A cysteine on an open strand edge sits in the middle of this site, flanked by hydrophobic patches. It belongs to the target, late endosomal/lysosomal adaptor and MAPK and MTOR activator 5 from Obtectomera.

Target sequence: MEKDLDKVVDEIMATPQINGCIVADHQGLCLAAKGTAHVDSAGIIVALSEQACKIQPNLKPPTICLETDKKLCLVQRHGTITGAIFKLKP

Starting minibinder: NAAAALALSGLRIRVYPNYREINAFMRLLSTRGADNPLFSEPYEPDPEANREYEAEDPELREEIKRRIRRLLARLPHLLAFDADDPEIRRLLQ

Modelled complex:
């Protein structure tokens, strides 16, 4: 079970410009974290997704984009999980 | 907390119906993690992605962005996604 999730996160880390990813359950437990993602960020990505869903709760969970000059962090909820990736801007 | 304030000063928060670059990640999680009881259904993104949300209630959207910014200020670990910034790296040590 954890081995399959670890394989998925390793595959994503091979993608160009992605330098981190993290997966958390709905309770904020980190299920996987790689690269620049800290395990301790699991709770915050869940809290961010919960806030973003309140904008239009009758629609699918939206994507949160956290942008600096050089980097993006993208947060997406789906079902009981929240995922985030950290990528470099072109 | 000066380091957190510095990291947040250039941070832009946007909310999209979906965003193409994370769709591949979420699809892999939902399809290859299908034996995991935490993934109940496949992720099926809207093909028209990468446009910021035109919410029915723009004031609520902006209030939610303010709440997100406040959460980020309290938990600097997510700010480490900019780990090449030496000030952020020192904050996390």
């Amino acid at each position: 079970m954890e081995k399959d999730l670890d394989k998925v996160v390793d595959e994503i880390m091979a993608t160009p410009q992605i330098n981190g990813c993290i997966v958390a359950d709905h309770q904020g437990l980190c299920l996987a974290a790689k690269g620049t993602a800290h395990v301790d960020s699991a709770g915050i990505i869940v809290a961010l997704s919960e806030q973003a869903c309140k904008i239009q709760p009758n629609l699918k969970p939206p994507t949160i984009c956290l942008e600096t000059d050089k980097k993006l962090c993208l947060v997406q909820r789906h079902g009981t999980i929240t995922g985030a990736i950290f990528k470099l801007k072109p | 907390n000066a380091a957190a304030a510095l990291a947040l000063s250039g941070l832009r928060i946007r909310v999209y119906p979906n965003y193409r670059e994370i769709n591949a990640f979420m699809r892999l999680l939902s399809t290859r993690g299908a034996d995991n009881p935490l993934f109940s259904e496949p992720y099926e993104p809207d093909p028209e992605a990468n446009r910021e949300y035109e919410a029915e209630d723009p004031e609520l959207r902006e209030e939610i962005k303010r709440r997100i910014r406040r959460l980020l200020a309290r938990l600097p670990h997510l700010l480490a996604f900019d780990a090449d910034d030496p000030e952020i790296r020192r904050l996390l040590q």

The binder's strand pairs with that cysteine, C65, and with target T63 and E67. Binder helix 2 covers target V8, I12 and I85, helix 3 lies along target I44 to I55, and helix 4 sits by target K71. All structures and outcomes here are computed rather than measured, so they may be mistaken.

R to T at position 67 renders the binder neither more nor less potent in the prediction. On helix 3, arginine hydrogen-bonds to target Q51 but sits near the positive target K54. Threonine still touches Q51 and sheds both the bond and the repulsion, which may cancel out. The starting design stays.

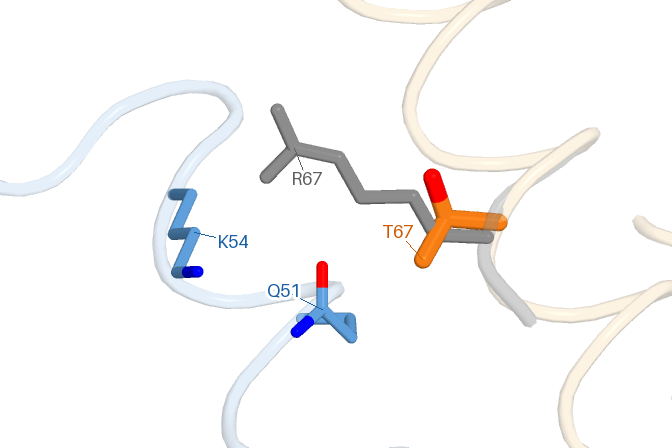
R to T at position 67 beside target Q51 and K54, with the old side chain gray, the new one orange and target residues blue. Here and below, any dashes link polar atoms that lie close in one sampled model; a bond that most other predictions lack is treated as absent in the text.

Mutating E to W at position 41 and E to F at position 56 compromises predicted affinity. Both are in loops. F56 adds target I55 to its contact with target Q56, but W41 loses the backbone hydrogen bond to target H78 and finds no stable partner. That loss may be the cost, and the pair is dropped.

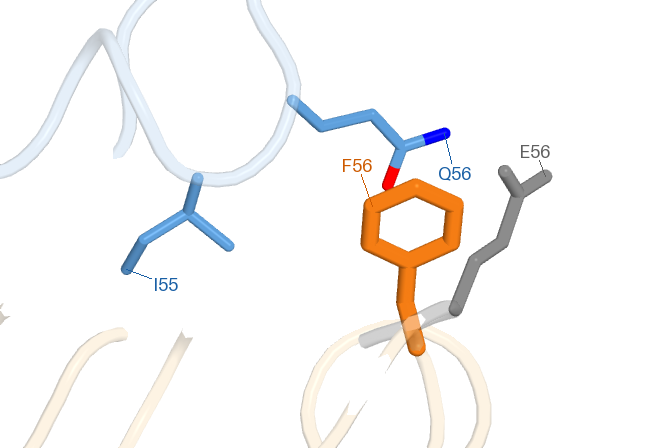
E to F at position 56, with target I55 and Q56.

Substituting E to Q at position 54 and E to P at position 56 is neutral for computed affinity. Loop position 54 hardly reaches the target to begin with, and proline rests against target Q56 as glutamate does. Neither charge seems necessary, and neither substitution is kept.

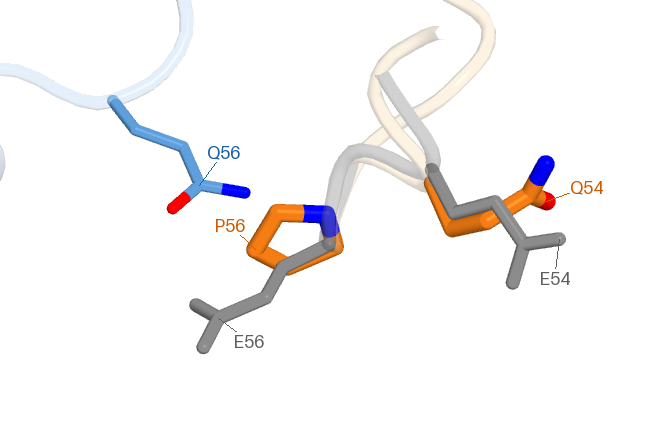
E to P at position 56 and E to Q at position 54, with target Q56.

With D to L at position 82, the modelled grip on the target tightens. This helix 4 residue trades contact with target K71 for packing against target L66 and a backbone hydrogen bond to target T68, while binder A83 and D84 gain hydrogen bonds. A nonpolar side chain probably suits the surroundings of L66 better than a carboxylate. This is now the best design so far.

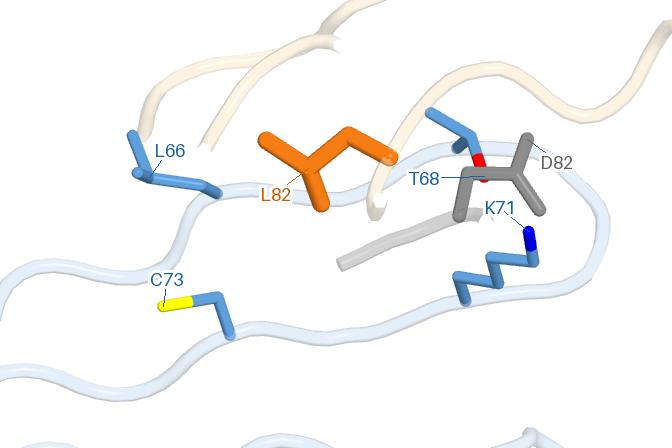
D to L at position 82, with target L66, T68, K71 and C73.

F to W at position 39 leaves predicted binding potency about the same. The larger ring on this loop reaches target L5 and L31 as well as I81, but the added contact brings no clear benefit, so F39 stays.

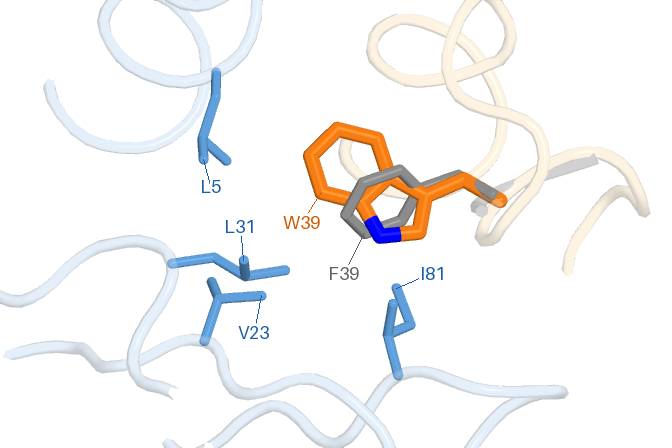
F to W at position 39, with target L5, V23, L31 and I81.

Mutating R to H at position 67 and L to D at position 82 severely compromises predicted affinity. H67 only grazes target Q51, and D82 loses its hold on target L66 and T68. Since threonine is tolerated at 67, the returning aspartate is the likelier cause, though histidine may contribute. Both are discarded.

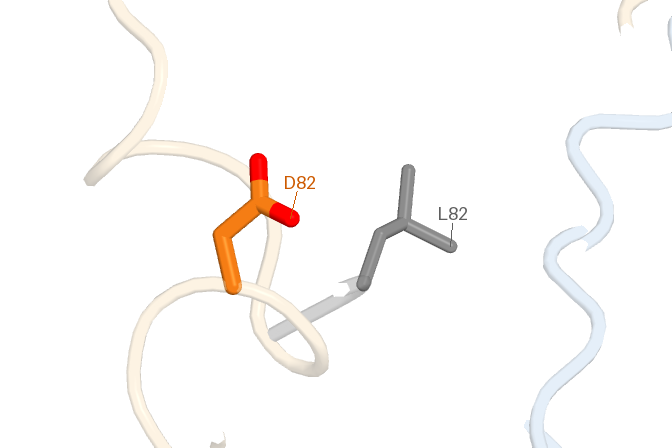
L to D at position 82, with the old binder laid onto the new pose and no target residue near enough to draw.

Substituting Y to E at position 16 and P to Y at position 17 is neutral for expected affinity. E16 keeps the strand's backbone bond to target T63 and its contact with target C65, while loop residue Y17, like proline, merely brushes the target. The pairing apparently needs no ring at 16. The mutant is not carried forward.

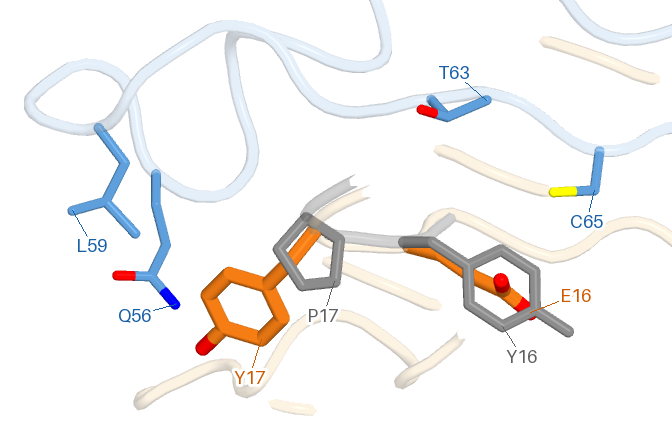
Y to E at position 16 and P to Y at position 17, with target Q56, L59, T63 and C65.

With A to Y at position 24 and R to Y at position 61, the computed grip neither tightens nor loosens. Y24 on helix 2 finds no lasting contact, and Y61 on helix 3 meets target I55 just as arginine does. Neither ring gains a new partner, and neither is kept.

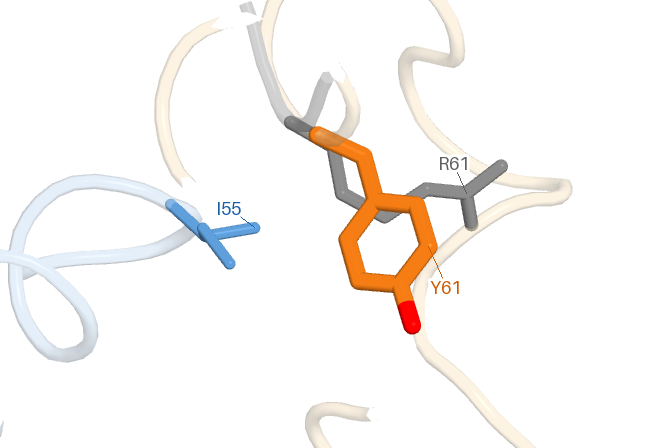
R to Y at position 61, with target I55.

R to L at position 12 with L to H at position 38 renders the binder no more or less potent in the model. L12 keeps the strand's backbone bond to target E67 but loses salt bridges to target E67 and D69. Binder H38, in a loop, adds contacts with target D25, L31 and I81 and another hydrogen bond to target T80. Gain may offset loss, and the best design so far stands.

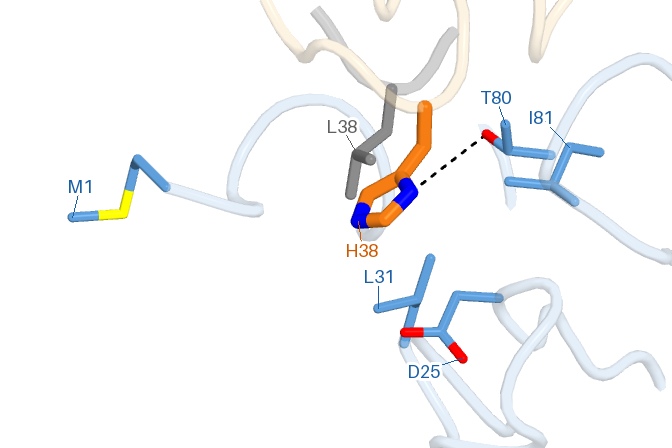
L to H at position 38, with target M1, D25, L31, T80 and I81.

Mutating V to F at position 15 and L to S at position 75 boosts predicted affinity. On the strand, valine touches target I55 and P62, whereas phenylalanine reaches target A52, I55 and I64. Loop residue S75 still meets target I44. Better filling of the hydrophobic space between the target's helix and strand is a plausible cause, though neither substitution is tested alone. Both carry forward.

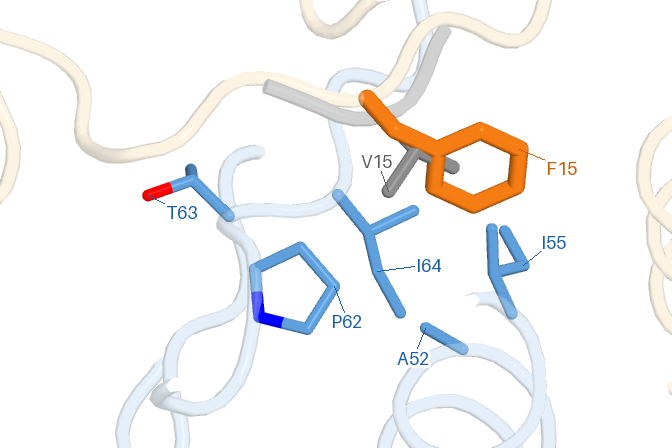
V to F at position 15, with target A52, I55, P62, T63 and I64.

Substituting G to L at position 33 and L to A at position 82 enhances computed affinity. Where glycine has no stable contact, L33 on helix 2 lies against target D4 and L5, and leucine also generally favors a helix. A82 gives up target L66 and only skims target T68. Either L33 outweighs that loss, or what matters at 82 is mostly the absence of aspartate. This mutant becomes the best design so far.

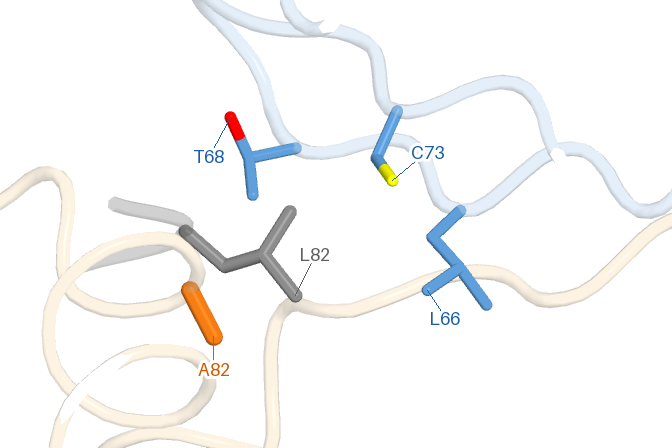
L to A at position 82, with target L66, T68 and C73.

With I to V at position 64, the predicted grip is essentially unchanged. The shorter helix 3 side chain lets go of target K54 but retains target Q51 and I55, which seems to suffice. Isoleucine stays.

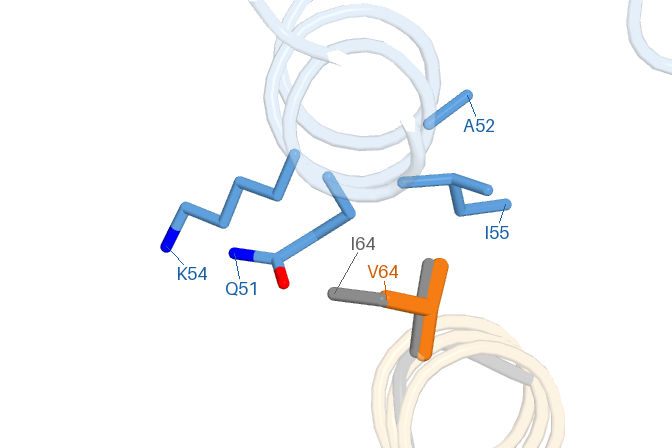
I to V at position 64, with target Q51, A52, K54 and I55.

Y to T at position 43 with F to R at position 81 is predicted to render the binder less potent. Loop residue T43 still touches target H78 but loses its packing and hydrogen bond with target Q76. On helix 4, F81 lies against target K71, L72, C73 and F86, with a backbone bond to K71, whereas R81 only grazes target H38. Arginine probably suits that largely nonpolar patch poorly, but either lost ring could matter, and both rings are retained.

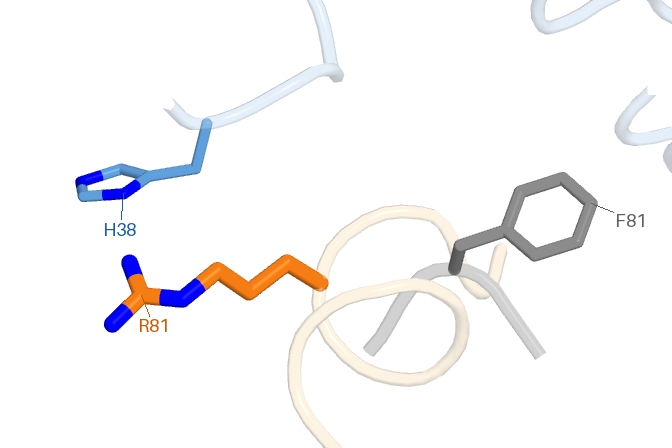
F to R at position 81, with target H38 and the old binder laid onto the new pose.

Mutating R to H at position 14 and Y to R at position 19 spares modelled affinity. H14 keeps the strand pairing with target C65, packs against it, and replaces the salt bridge to target E67 with a hydrogen bond. Loop residue R19 holds target T63 but loses target L74. These look like modest trades, and neither is adopted.

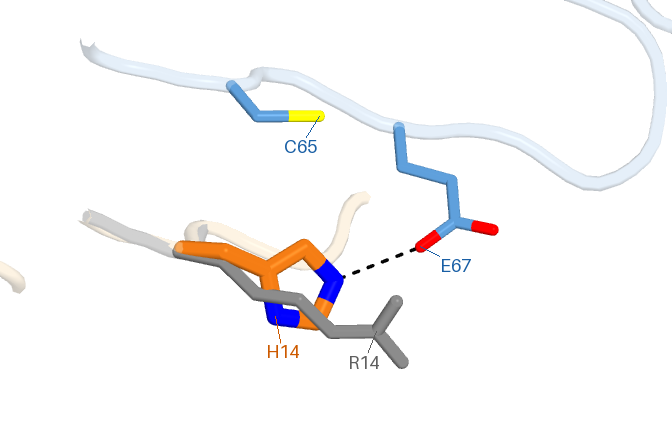
R to H at position 14, with target C65 and E67.

The R to Y substitution at position 14 is neutral for predicted affinity. Tyrosine lies against target C65 and E67 and preserves the backbone bond, again suggesting that the salt bridge is replaceable. Arginine stays.

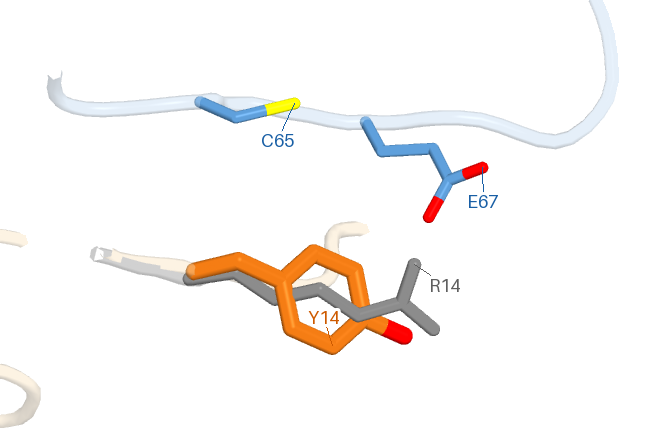
R to Y at position 14, with target C65 and E67.

With M to R at position 26 and E to G at position 41, the computed grip loosens. Methionine on helix 2 contacts target Q76 and I81, while arginine shifts to target H78. G41 loses the backbone bond to H78, perhaps because glycine makes the loop more flexible. Either change could be responsible, and the pair is dropped.

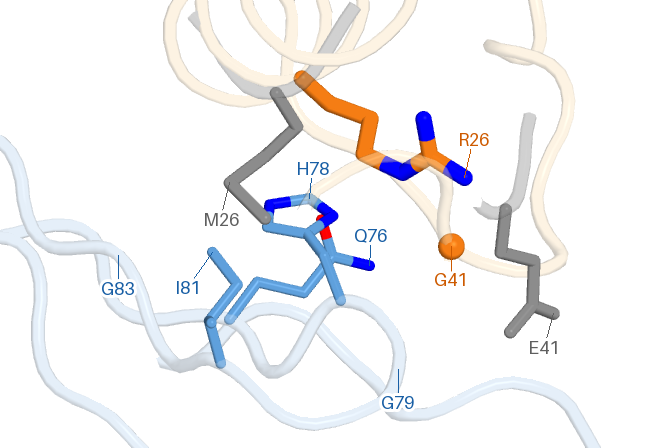
M to R at position 26 and E to G at position 41, with target Q76, H78, G79, I81 and G83.

The best design overall carries F15, L33, S75 and A82, and is predicted to bind far better than the start, with a confidently modelled interface.

Final sequence: NAAAALALSGLRIRFYPNYREINAFMRLLSTRLADNPLFSEPYEPDPEANREYEAEDPELREEIKRRIRRLLARSPHLLAFAADDPEIRRLLQ

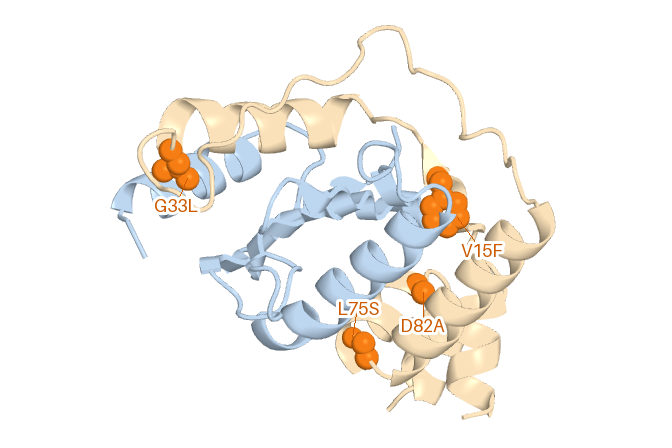
The whole final complex, with the target pale blue, the binder pale orange and side chains that differ from the start as orange spheres.

The predictions favor a binder whose positions 12, 14 and 16 pair by backbone with target E67, C65 and T63, with some freedom in their side chains. Around that strand they favor hydrophobic coverage: phenylalanine at 15 toward target A52 and I64, and leucine at 33 toward target L5, although each arrives with a second substitution. Binder I22, F25, I68, L71, L72 and L78 supply further nonpolar packing but are never varied.

At binder position 82, the predictions favor leucine or alanine and argue against aspartate. They also favor keeping M26, the rings of Y43 and F81, and E41 with its backbone bond to target H78. On the evidence of paired substitutions, avoid arginine at 26 or 81, threonine at 43, and glycine or tryptophan at 41. Larger or added rings at 17, 24, 39 and 61 bring no predicted gain.